# Side chains at a minibinder interface with a Brassica protein

The target is a Brassica No apical meristem-associated C-terminal domain-containing protein, or possibly one domain of it: DEARPVGVKASKAKGKSSVSKQASLEEKEKERKEFQNVWELREKDFALKDKLNKQKLLDKLMGKTEPLSELELALKEQLIRDMLCI

The starting minibinder has 75 residues: MSKAELLKKLYKAMSRLAKIMIILEAVLEIIEAAGLEENAKSLQKVMDKGNEIYDDLVDEIMKLIDEIDEEKKNN

The site is largely helical. Binder helices 1 and 2 meet a stretch of the target running from the aromatic F46, through the polar K49, D50 and N53, to a leucine-rich surface that includes L57, L61 and L75. Charged target residues, among them K60, K64, E72 and D82, border these leucines.

All structures and binding effects described here are computed, and none has been measured. Each step makes one or more replacements in the parent, meaning the best design so far, and is judged against it.

## The middle of the site and the leucine-rich surface

What does A18→M do in binder helix 1, where alanine rests against target F46 and D50? Predicted affinity falls, and the parent stays. The variant cannot be placed reliably on the target, so its contacts are unknown. Methionine may need more room than this spot offers.

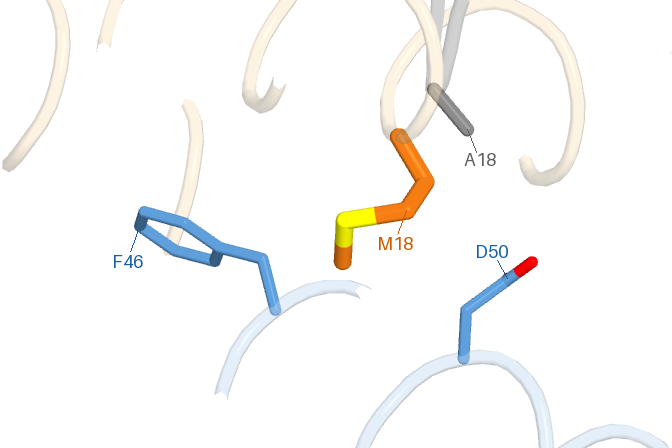
Binder A18→M beside target F46 and D50, with the old side chain in gray, the new one in orange and target residues in blue. Here and below, any dashes link polar atoms that lie close in one sampled model; a bond that most other predictions lack is treated as absent in the text.

How does the binder fare with S15→E, M62→Q and K72→Y? S15 hydrogen-bonds to target K54, M62 lies against target K56, L57 and K60, and K72 engages target E72 and the P67 backbone. Together the replacements lower predicted affinity. E15 sits near the target's equally negative D82, Q62 loses target K56, and Y72 trades its polar bonds for packing against target E66 and P67. Repulsion and the lost salt bridge could both contribute.

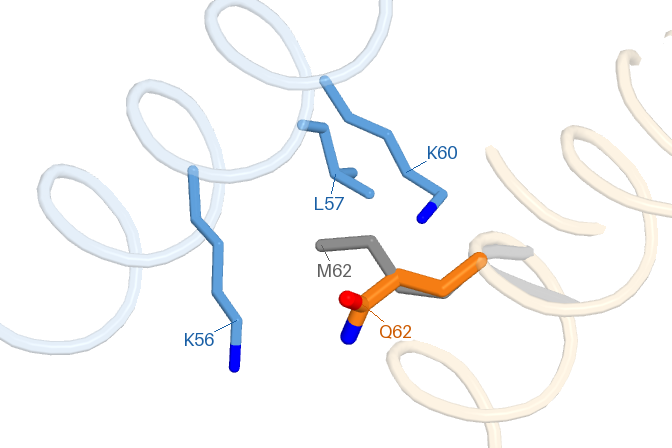
Binder M62→Q with target K56, L57 and K60, the old binder overlaid on the new pose.

What about I65→M in binder helix 2, where isoleucine touches target K60 and L61? Predicted affinity rises, and this variant becomes the parent. M65 keeps those neighbours, reaches target L57 and forms a backbone hydrogen bond to target K64. The longer, unbranched chain probably fits the leucine surface better.

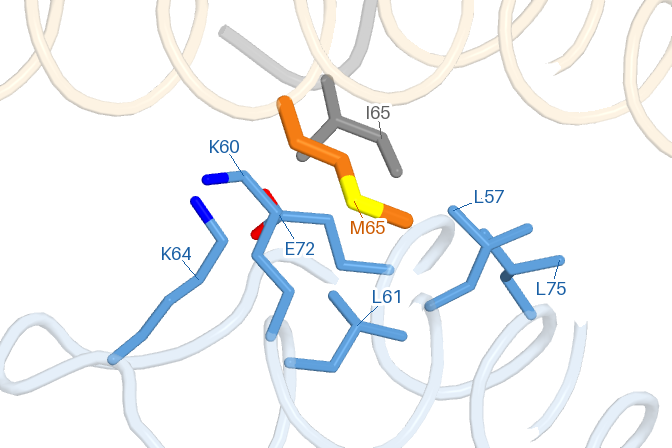
Binder I65→M among target L57, K60, L61 and K64.

What follows from pairing A18→K with Y54→I? Both binder residues contact target F46 and D50, and Y54 also meets target K49 and hydrogen-bonds to D50 and N53. There is a large fall in predicted affinity, and no dependable binding arrangement emerges. Crowding at position 18 and loss of the tyrosine's ring and hydroxyl are both plausible causes.

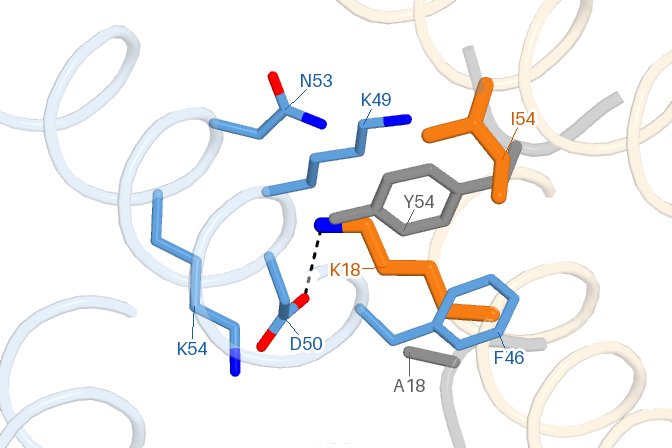
Binder Y54→I and A18→K near target F46, K49, D50 and N53.

Where do M14→Q and K72→F lead? Binder M14 lies against target N53 and L57, while binder K72 bonds to target E72 and the P67 backbone. Predicted affinity falls. Q14 exchanges its packing for a hydrogen bond to target D50, F72 touches only target E66, and binder M65 loses its bond to target K64. The new contacts apparently do not repay those given up.

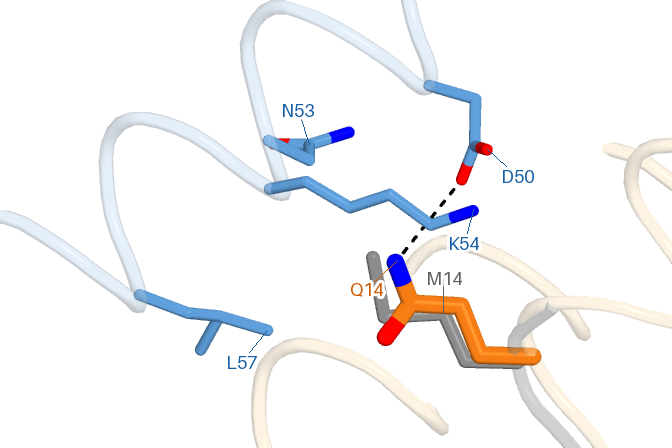
Binder M14→Q with target D50, N53, K54 and L57.

What happens with Y11→R and Y54→F? Binder Y11 nestles among target K54, L57, L75, Q78 and L79 and hydrogen-bonds to D82, while binder Y54 bonds to target D50 and N53. Predicted affinity falls steeply, leaving no trustworthy model of the complex. Arginine may suit the leucines poorly, and phenylalanine lacks a hydrogen-bonding hydroxyl, but this step cannot separate the effects.

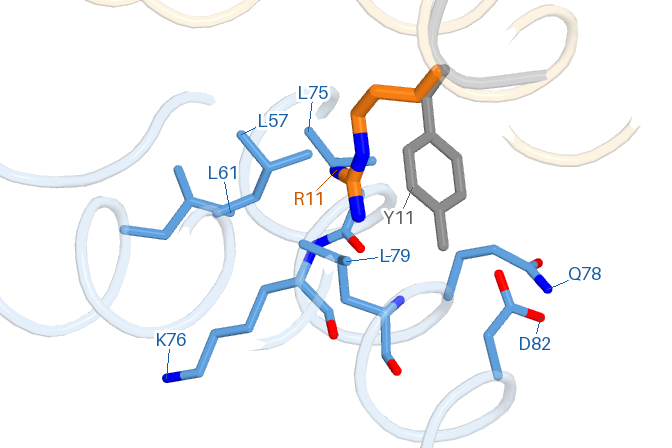
Binder Y11→R near target L57, L75, L79 and D82, the variant overlaid on the parent's pose.

How do L28→A, M62→E and M65→I work together? Binder L28 has no lasting target contact, whereas the methionines between them cover target K56, L57, K60 and L61. The result is a fall in predicted affinity. E62 forms a salt bridge with target K56, but neither it nor I65 reaches target L57. Undoing the earlier gain at position 65 probably accounts for some of the loss.

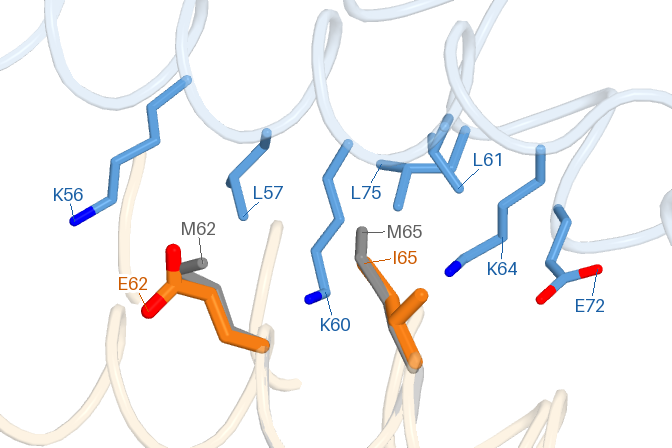
Binder M65→I and M62→E with target K56, L57, K60 and L61, the old binder overlaid on the new pose.

What is the effect of Y11→E, D48→P and D66→G? Binder Y11 spans the target's leucines and D82, binder D48 has no steady partner, and binder D66 pairs with target K60. Predicted affinity falls sharply. E11 retains target L75 and L79 but brings negative charge near D82, and the salt bridge to K60 disappears. P48 and G66 make no steady contact, and both may destabilize helix 2.

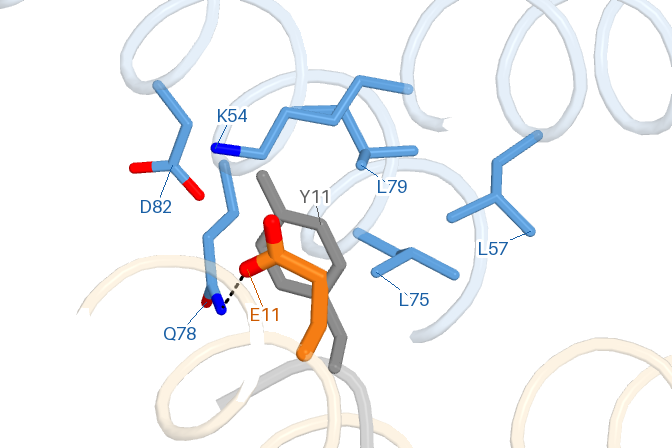
Binder Y11→E among target L57, L75, L79 and D82.

What comes of A18→L with N51→Y? Both binder residues touch target F46, with A18 also meeting target D50 and N51 hydrogen-bonding to target K49. Predicted affinity falls a long way, and the complex is too uncertain to read contacts from. Every larger residue tried at position 18 accompanies a loss, which suggests tight space, though Y51 may add its own penalty.

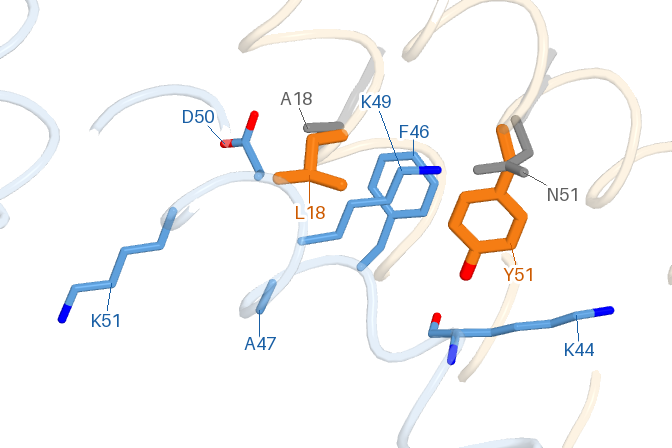
Binder N51→Y and A18→L near target F46, K49 and D50, the variant overlaid on the parent's pose.

How does the design respond to K8→L, Y54→N and K72→W? Binder K8 grazes target L71, Y54 bonds to target D50 and N53, and K72 pairs with target E72. Its predicted affinity falls. L8 gains target L75 and W72 lies against target E66 and P67, but N54 keeps only target F46. The salt bridges of binder positions 69 and 72 also vanish, so lost polar bonds may outweigh the added packing.

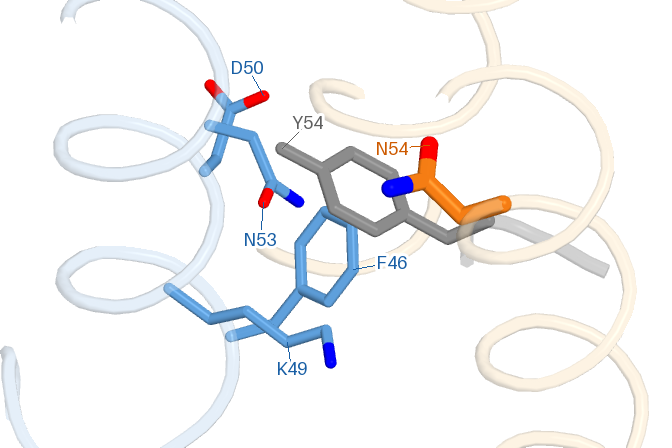
Binder Y54→N beside target F46, K49, D50 and N53.

## Around target F35 and W39, and along the site

What do A4→E, E25→L and E32→Y bring? Binder A4 touches target L71, and binder E32 has no steady contact. Binder E25 meets target F46 and bonds to its backbone, close to the negative D45. Predicted affinity rises, and all three replacements join M65 in the parent. E4 still touches target L71, L25 lies against target W39 and E43, and Y32 meets target R32 and F35. Binder L28 now reaches F35 and W39 too. Covering these aromatic rings and removing a charge repulsion likely help, although no replacement is tested alone.

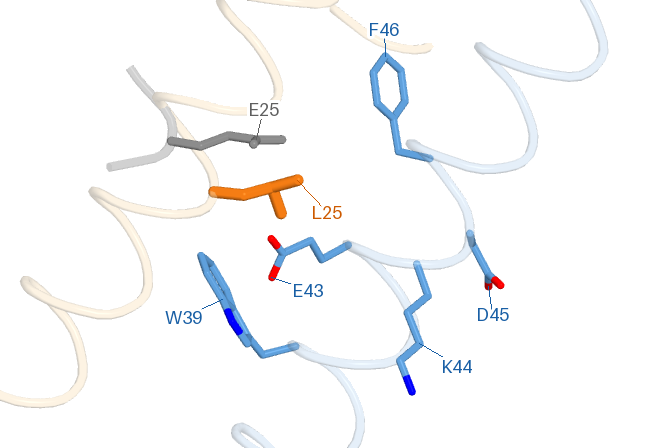
Binder E25→L with target W39, E43, D45 and F46.

What about A26→N, E29→M and D55→W? Binder A26 brushes target W39, E29 rests against that ring, and D55 forms a salt bridge with target K49. This combination lowers predicted affinity. N26 and M29 make only glancing contacts, and W55 touches K49 without pairing charges. Binder N51 and Y54 also lose their hold on that lysine, which may cost more than new packing elsewhere against W39 returns.

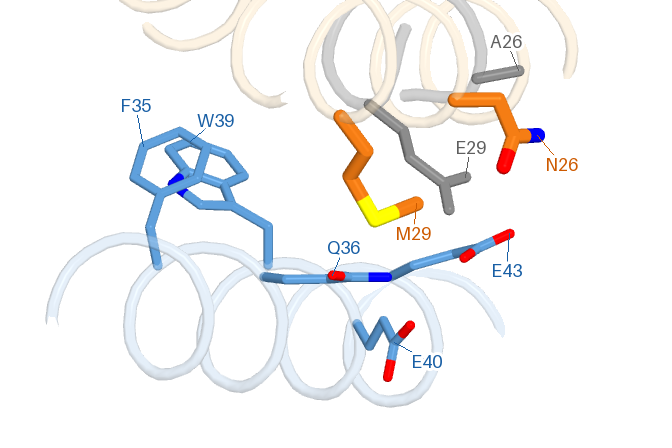
Binder E29→M and A26→N near target Q36, W39, E40 and E43.

What changes with M47→A and M62→L? Binder M47 has no consistent target partner, while M62 lies against target K56, L57 and K60. Predicted affinity rises, and both replacements are kept. L62 has the same neighbours and A47 still has none, so local contacts do not explain the gain. Elsewhere, binder L25 gains target F46, and binder Y32 and Q44 gain target W39, while some contact with target R32 and F35 is lost. The helices may settle differently.

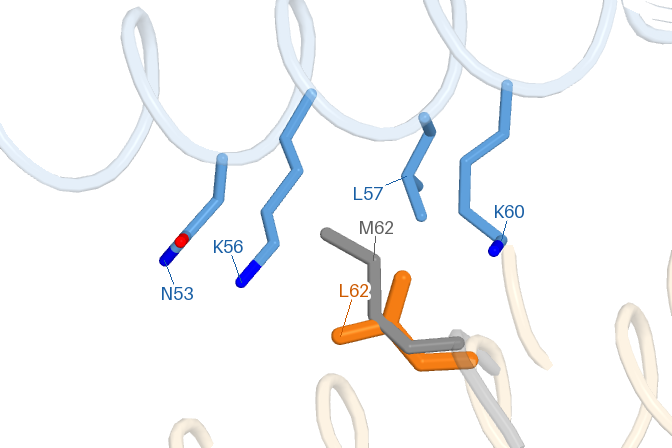
Binder M62→L beside target N53, K56, L57 and K60.

How do K8→L, L28→V and A33→M affect this parent? Binder K8 and A33 lack steady contacts, and L28 touches target W39. A rise in predicted affinity carries all three forward. L8 meets target A74 and L75, V28 spans target F35 and W39, and M33 reaches target R32 and Q36. Added packing at both ends of the site is a likely reason. K8→L also appears in an earlier losing step, a reminder that a group's outcome need not describe each member.

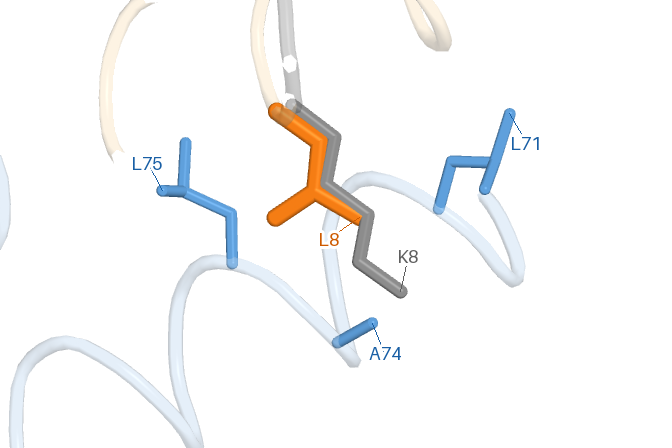
Binder K8→L with target L71, A74 and L75.

## The centre and the rims

What does V58→A do, given that this binder valine rests against target N53? Predicted affinity is essentially unchanged, and the parent keeps valine. A58 only skims N53, and binder M14 loses target L57. The valine's packing seems to contribute little.

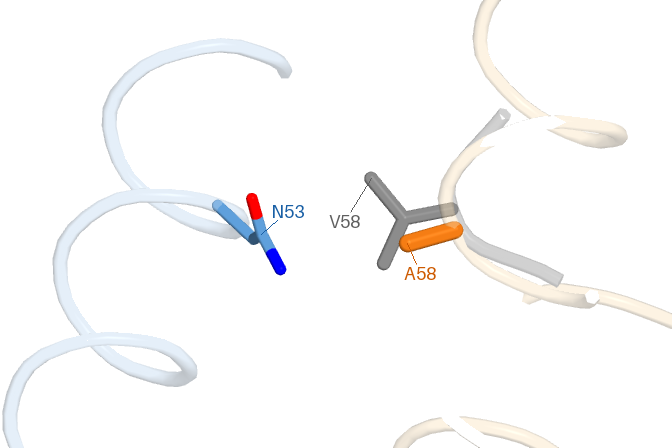
Binder V58→A next to target N53.

What results from Y11→R, I22→P and I68→R? Binder Y11 covers the target's leucines and D82, I22 touches target E43 and F46, and I68 grazes target E72. Predicted affinity falls heavily. R68 gains a salt bridge to E72, but R11 keeps only target L75 and P22 only target F46. Losing the tyrosine's broad contact probably hurts, and proline may distort helix 1.

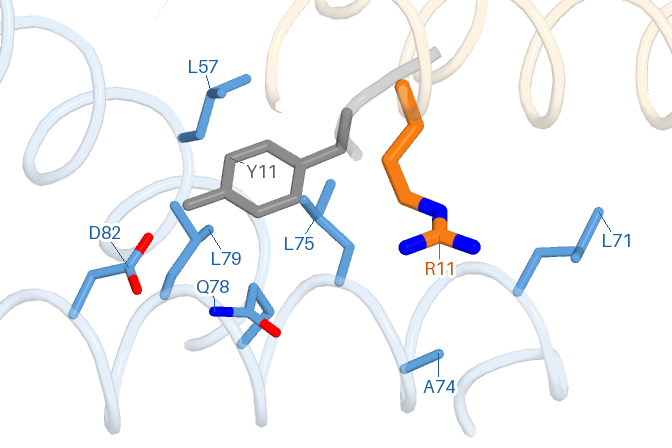
Binder Y11→R among target L57, L75, Q78, L79 and D82.

Where do L8→K, S15→E and K72→H take the design? Binder L8 lies against target A74 and L75, S15 now hydrogen-bonds to target D82, and K72 pairs with target E72. Predicted affinity falls. K8 merely brushes target L71, E15 puts its negative charge near D82, and H72 has a hydrogen bond to target K64 in place of the salt bridge. Any of these could contribute.

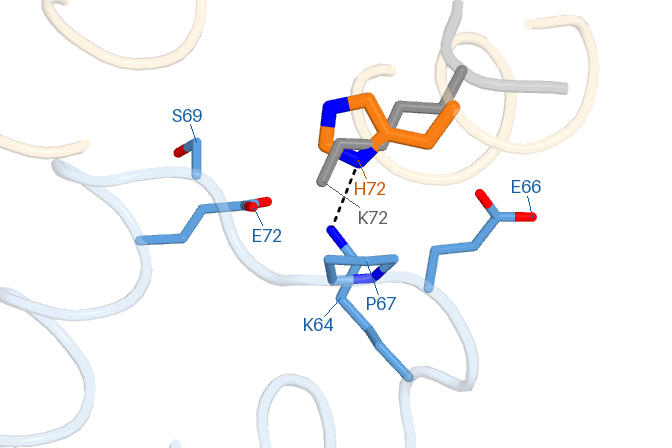
Binder K72→H near target K64, E66, P67 and E72.

What happens with G35→W in the binder's loop, where glycine just reaches target R32? Predicted affinity falls sharply, so the parent stands. W35 lies against R32, but binder M33 loses that contact and binder M14 loses target L57. These shifts hardly explain so large a loss. The turn may need a backbone shape that glycine adopts more easily.

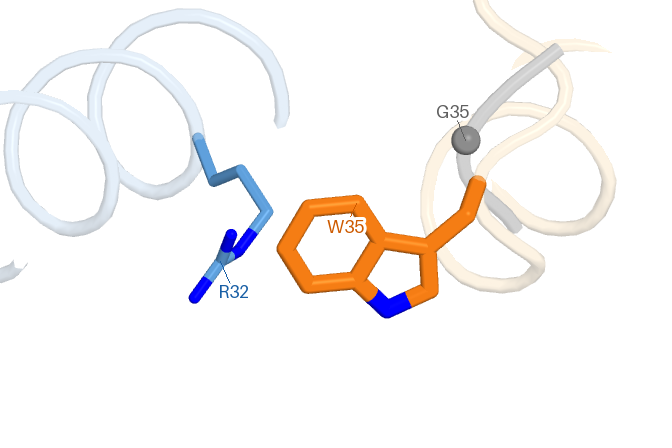
Binder G35→W beside target R32.

## The whole interface

The best design overall is: MSKEELLLKLYKAMSRLAKIMIILLAVVEIIYMAGLEENAKSLQKVADKGNEIYDDLVDEILKLMDEIDEEKKNN

It carries A4→E, K8→L, E25→L, L28→V, E32→Y, A33→M, M47→A, M62→L and I65→M, and its predicted affinity is far above that of the starting design. The interface is modelled with confidence. Of these replacements, only I65→M shows its benefit in isolation.

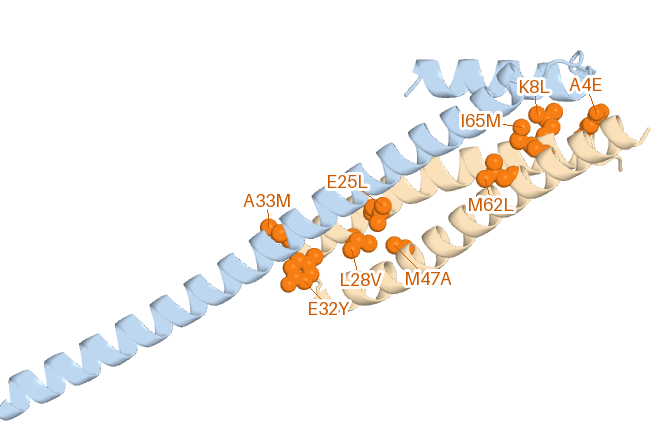
The final complex, with the target in pale blue, the binder in pale orange and side chains that differ from the start as orange spheres.

The predictions favor nonpolar coverage at both ends of the site. Over the target's leucines, that means binder Y11, which also bonds to target D82, supported by L8, M14, L62 and M65. Over the target's R32, F35 and W39, it means hydrophobic or aromatic side chains at binder positions 25, 28, 32 and 33.

Between these patches, the predictions favor a small residue at binder position 18 and a tyrosine at 54 that can bond to target D50 and N53, while position 58 accepts valine or alanine. They also favor keeping polar partners for the target's charges: binder N51 and D55 for K49, binder D66 for K60, binder D69 for K64 and binder K72 for E72.

The clearest things to avoid are bulk at binder position 18 and tryptophan in place of the loop glycine at 35. Evidence from combined replacements also argues against removing binder Y11 or Y54, placing an acid at 15, making 14 or 62 polar, exchanging K72 for an aromatic residue, or putting proline within either helix.